User: The target is Ribonuclease P protein component 1 from a Euryarchaeota archaeon: MSDIINLPWLSHEISITDSSDPGLIGISGKVINETRRTIEVRTRSSEIIIPKDIVTFTINSEREIVGSSVTQRPEDRIGRRYH

The starting design is an 89-residue minibinder: GLAAAFAALAALFAAYGEEFYEFFYYIREVERDLLYNIRNGKLSPEEAKELFRSQVRKRAKNFFGLTDISDEVVEEFMKEFDEEVKKAQ

The two are predicted to dock like this:
Amino acid sequence: MSDIINLPWLSHEISITDSSDPGLIGISGKVINETRRTIEVRTRSSEIIIPKDIVTFTINSEREIVGSSVTQRPEDRIGRRYH
Amino acid sequence: GLAAAFAALAALFAAYGEEFYEFFYYIREVERDLLYNIRNGKLSPEEAKELFRSQVRKRAKNFFGLTDISDEVVEEFMKEFDEEVKKAQ
Repeated sequence: MSDIINLPWLSHEISITDSSDPGLIGISGKVINETRRTIEVRTRSSEIIIPKDIVTFTINSEREIVGSSVTQRPEDRIGRRYH
Repeated sequence: GLAAAFAALAALFAAYGEEFYEFFYYIREVERDLLYNIRNGKLSPEEAKELFRSQVRKRAKNFFGLTDISDEVVEEFMKEFDEEVKKAQ
């Protein structure tokens, strides 16, 4: 079973479980884009861009991911020597 | 299908080499994952096509710094993806 950290997050559900910006805690929605430093989320009402380095989140309600530990391009996170 | 997509991207490969392989690997992984979710009823074909097109365009821009990737190149990726979506349904 592949670890979610090494898979695409696009189209999957993200939930913000902690953040230094309290307005981000509890936001959830579908991942519609990822860059080195951000995740773009389509919520029920809007599309927002969230900085990775200020959040902790889950993908598909799986294990928590500390966003500051994944500040790399998705191409680097998914393929190569990222494990 | 795939031959046409490679031909449309030859200039990007010539300009970027190793970076093109990283980009292409990522796009293939996204494609595989989207098709899996279509097969399992978790994602509509229409939404999958929207996300795939958007990803090809946005990631090429961010990865290569290209603000003007041609619509023709994007559409070559979409032609291949559309064929795979038909198979996944």

How does it sit?

Reply: Its second helix lies against target P8, P74 and I78. Its third packs around target L10 and I32 and forms salt bridges with target K30, E40, R42 and E75. All structures and binding verdicts here are computed, not measured.

User: What does the first step, E47D, do?

Reply: It is predicted to diminish binding. This third-helix residue keeps its salt bridge to target K30 but stops packing against it, probably because aspartate is shorter.

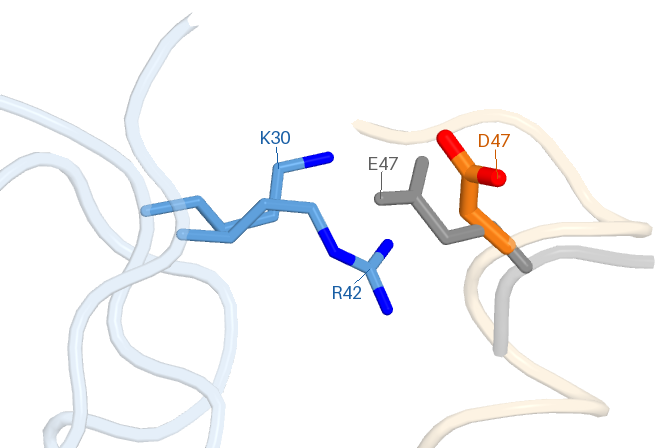
E47D near target K30 and R42, with the old side chain gray, the new orange and target residues blue. Throughout, dashed lines are the polar contacts of just the one model drawn; some don't hold up in repeat predictions, and the text doesn't count them.

User: What about V30P with K58Y?

Reply: Predicted affinity falls sharply, and no reliable pose emerges. Originally V30 touches target P8 and K58 pairs with target E40. Proline may disrupt the second helix, while tyrosine cannot form that salt bridge.

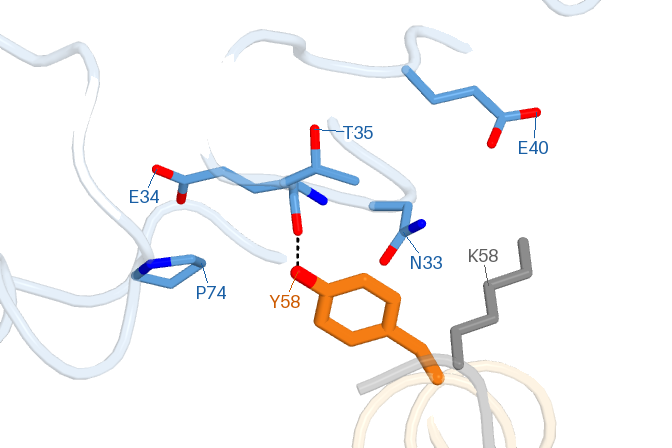
K58Y with target N33, E34, T35, E40 and P74.

User: And E47D with R59M?

Reply: A large predicted loss, with no trustworthy placement. In the third helix, R59 pairs with target E75, touches P74 and hydrogen-bonds to the E34 backbone. Methionine lacks its charge and donors, which may compound the cost of E47D.

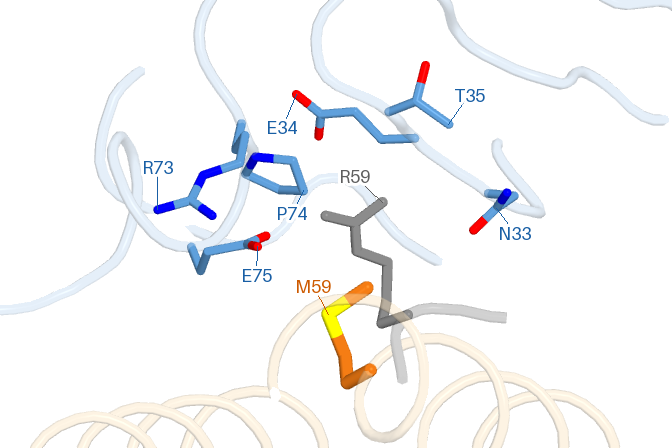
R59M amid target N33, E34, T35, R73, P74 and E75.

User: E29F alone?

Reply: It comes out far behind in the prediction. The second-helix glutamate rests against target I78, and phenylalanine touches both I78 and G79, so the contacts do not explain the drop.

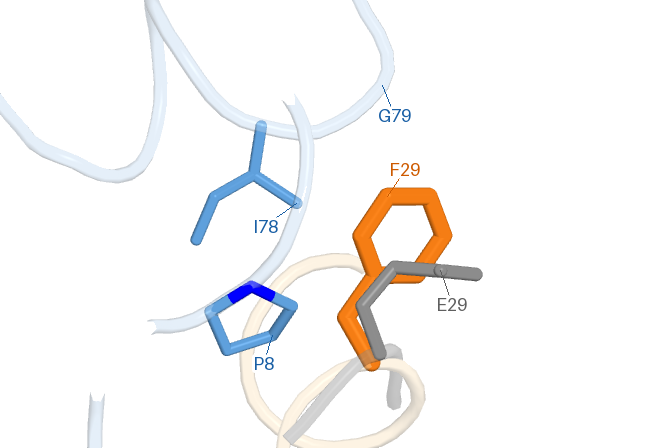
E29F beside target P8, I78 and G79.

User: How do V30S, E47G and E50K fare?

Reply: The design is much less likely to bind, by the model, and its pose is uncertain. Serine offers target P8 less nonpolar surface, glycine cannot pair with target K30, and lysine may repel target R42, the partner of E50.

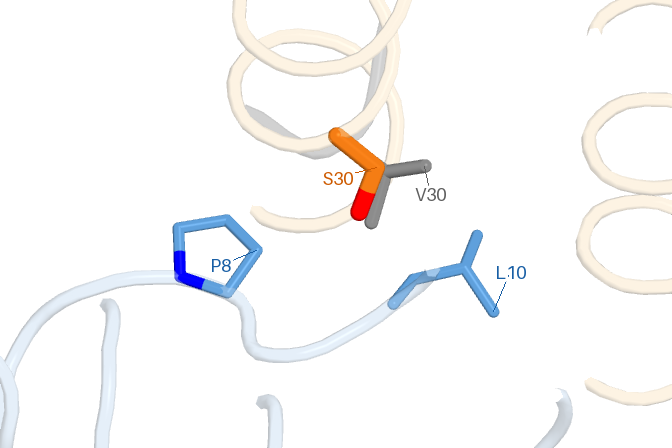
V30S with target P8 and L10.

User: D33L, E47R and K58Y?

Reply: Predicted affinity falls, and the binder sits differently. Second-helix position 33 loses its hydrogen bond to target H12, with leucine touching P8, P74, E75 and I78. R47 leaves target K30 for M1 and S2, and Y58 leaves target E40 for H12 and N60.

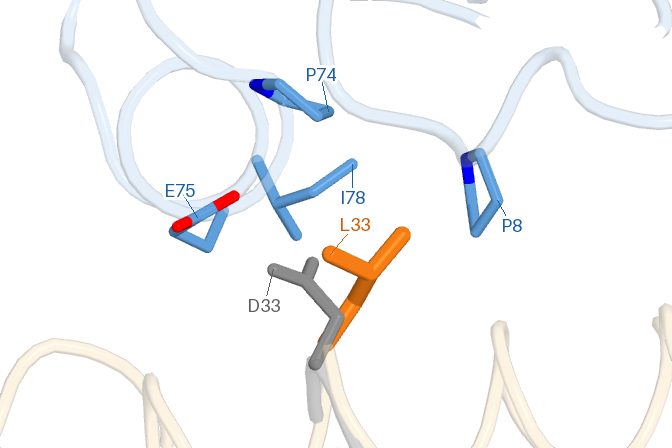
D33L with target P8, P74, E75 and I78, the old binder overlaid on the new pose.

User: F13Y with F63I?

Reply: A predicted gain, making this the working design. First-helix position 13 has no lasting target contact either way. In the third helix, I63 keeps phenylalanine's contact with target E75 but not R73, while binder E18 gains a salt bridge to target R80. Neither substitution can be credited alone.

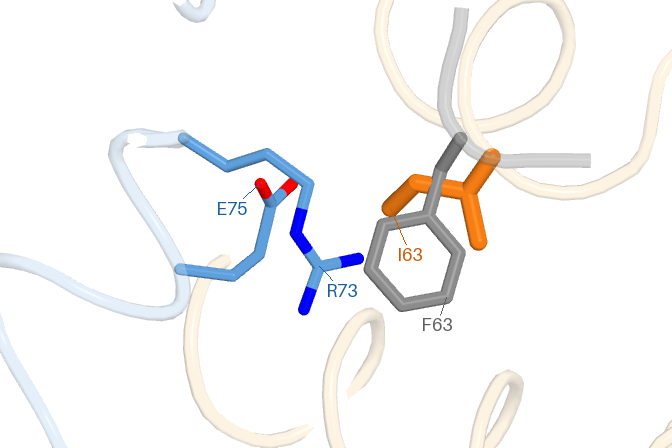
F63I beside target R73 and E75.

User: From there, E18H, E22Y and R59S?

Reply: They are predicted to diminish binding greatly. In the second helix, H18 loses target R80, and Y22 trades salt bridges with target R73 and R80 for contact with G79. S59 only hydrogen-bonds to target E75. Losing so much charge pairing may be responsible.

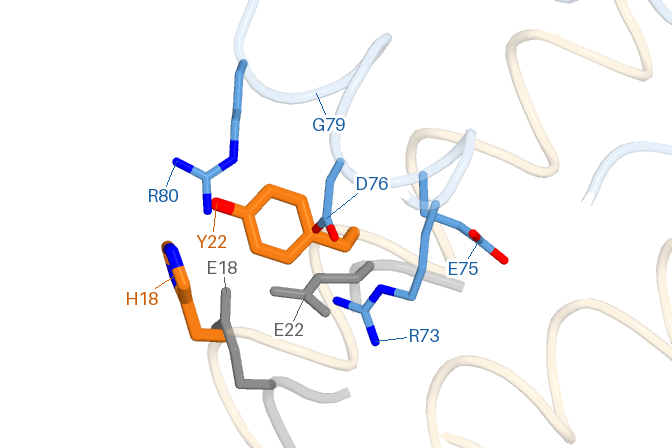
E22Y and E18H with target R73, E75, D76, G79 and R80.

User: E29D, E47Q and R59K?

Reply: Predicted affinity falls steeply, leaving no dependable pose. Aspartate has less reach toward target I78, glutamine cannot form the salt bridges to target K30 and R42, and lysine may fit target P74 and E75 less well than arginine.

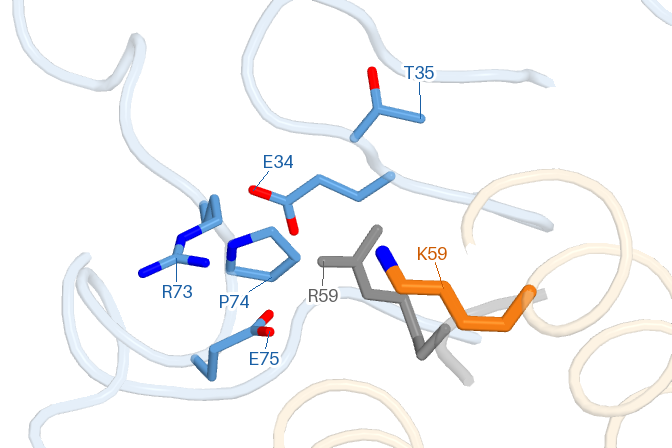
R59K among target E34, T35, R73, P74 and E75.

User: Y25Q, L51T and Q55S?

Reply: This comes out far behind in the prediction, without a credible pose. In the working design, Y25 touches target G79, L51 packs against target L10, S11 and I32, and Q55 hydrogen-bonds to target N33. The smaller replacements plausibly leave gaps.

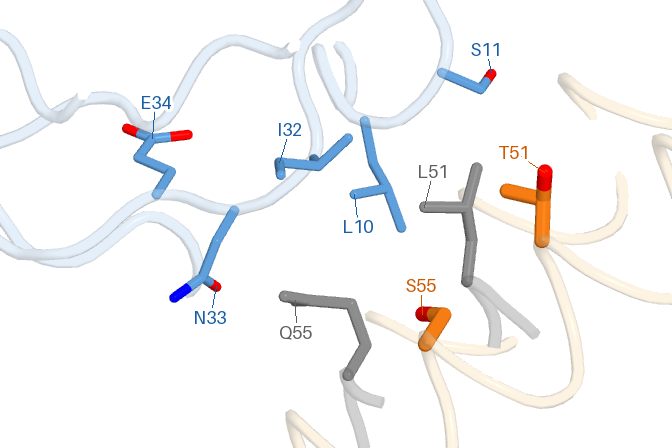
L51T and Q55S with target L10, S11, I32, N33 and E34.

User: E18K, Y21P and L34F?

Reply: Predicted affinity is about level, so the working design stays. Along the second helix, positions 18 and 21 lose target R80, while F34 packs against target L10 and S11, which leucine only grazes. Binder V30 loses target P8 and L51 loses target L10, so the effects may cancel.

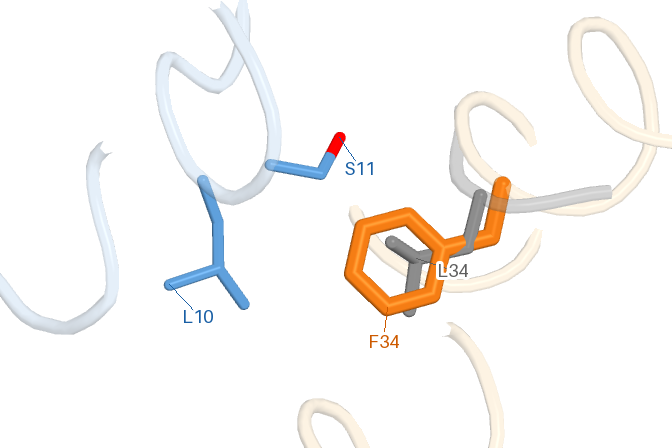
L34F against target L10 and S11.

User: Y13F, N37D and I63F?

Reply: The prediction is essentially unchanged, and nothing carries forward. Second-helix N37 hydrogen-bonds to target S11 and H12, whereas aspartate merely brushes them. Y13 and I63 revert to phenylalanine and binder E18 loses target R80, all without net cost, leaving the earlier gain's cause unclear.

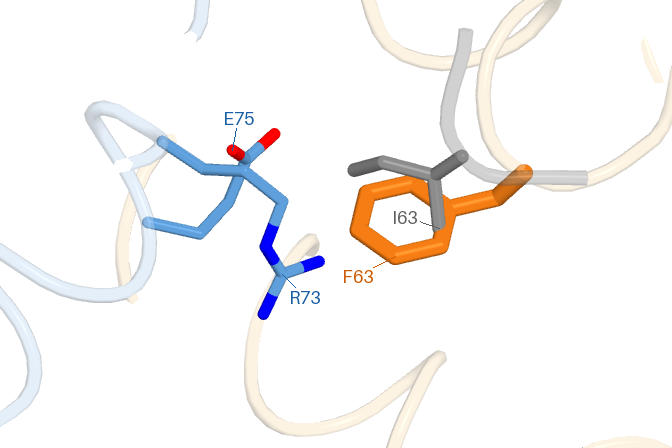
I63F with target R73 and E75.

User: D33V alone?

Reply: It is predicted to boost binding and joins the working design. Valine trades the hydrogen bond to target H12 for packing there and keeps P8. Binder Y26 and E29 now also reach target P8, though K58 loses target E40 and L51 loses target L10. A compact nonpolar side chain probably suits the proline and histidine rings better than a charge.

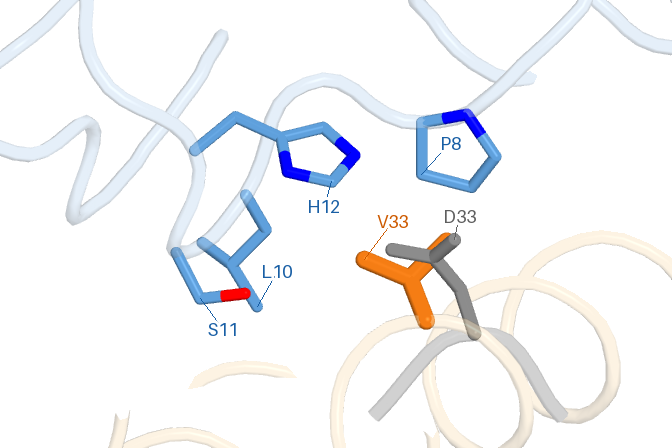
D33V with target P8, L10, S11 and H12.

User: R28G with N62R?

Reply: The result is less likely to bind, by the model. Third-helix R62 pairs with target E75 but presses against the like-charged R73, which asparagine hardly contacts. Position 28 has no lasting target contact, but glycine may loosen the second helix, where Y26 and V30 lose target P8.

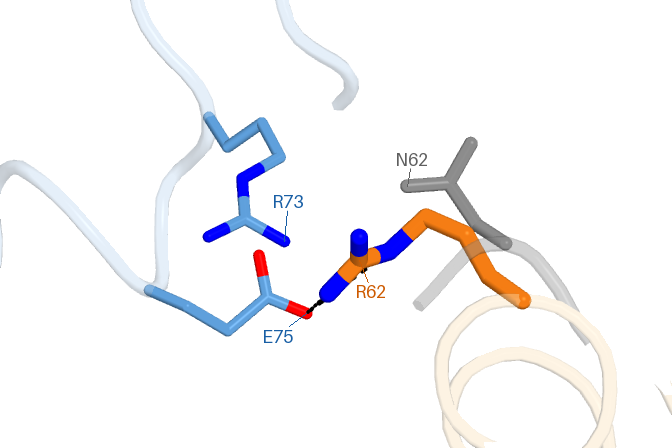
N62R beside target R73 and E75.

User: A14G, A15L and E22K?

Reply: They come out ahead in the prediction and enter the working design. Loop positions 14 and 15 stay clear of the target. E22 pairs with target R73 near the like-charged D76, and lysine reverses that arrangement while binder E19 takes over R73. Pairing both target charges may help, though E22K is not isolated.

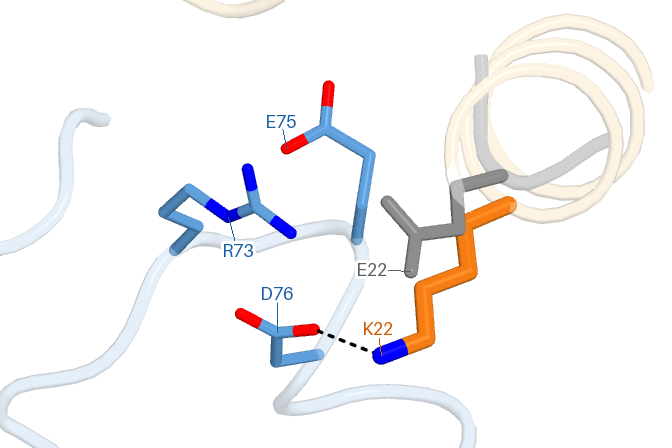
E22K with target R73, E75 and D76.

User: Y25M, N37R and R59S?

Reply: That is a large predicted loss. M25 largely gives up tyrosine's packing against target I78. R37 hydrogen-bonds to target S11 but now only packs against H12. S59 loses target P74 and reduces the E75 salt bridge to a hydrogen bond.

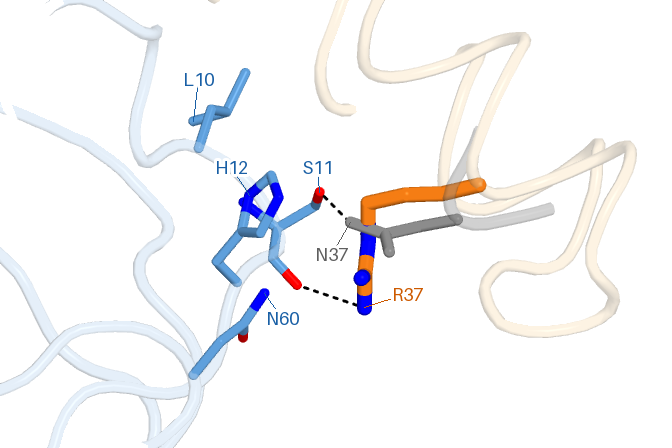
N37R with target L10, S11, H12 and N60.

User: Which design is best overall?

Reply: The one carrying F13Y, A14G, A15L, E22K, D33V and F63I, with a confidently modelled interface and a large predicted gain over the start: GLAAAFAALAALYGLYGEEFYKFFYYIREVERVLLYNIRNGKLSPEEAKELFRSQVRKRAKNIFGLTDISDEVVEEFMKEFDEEVKKAQ

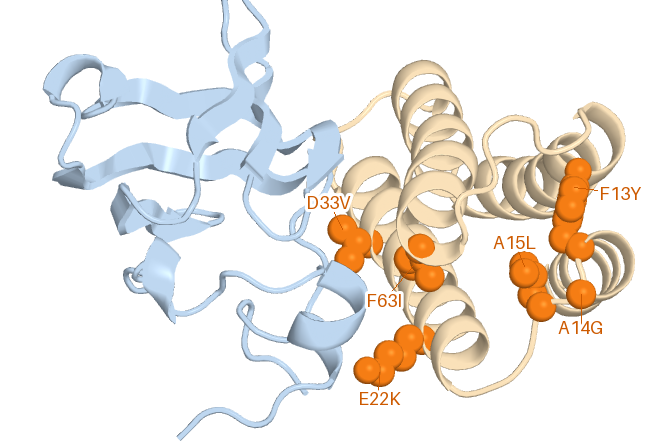
The final complex, target pale blue and binder pale orange, with side chains changed from the start as orange spheres.

User: What does this target want from a binder?

Reply: The predictions favor close packing flanked by matched charges. Aromatic Y25 and Y26, with E29 and compact V30 and V33, cover the target surface around P8, H12, P74 and I78. Nonpolar L34 and L51 meet target L10 and I32, while the amides of N37 and Q55 hydrogen-bond to target S11, H12 and N33.

For charge, they favor glutamates at 47 and 50 facing target K30 and R42, E19 and K22 facing target R73 and D76, and R59 facing target E75. Every step replacing R59 brings a large predicted loss, though always alongside other substitutions.

Single substitutions give the clearest guidance: prefer valine to aspartate at 33, and avoid aspartate at 47 and phenylalanine at 29. Combined steps more tentatively argue against shrinking L51 and Q55, or putting proline or glycine in the middle of the second helix.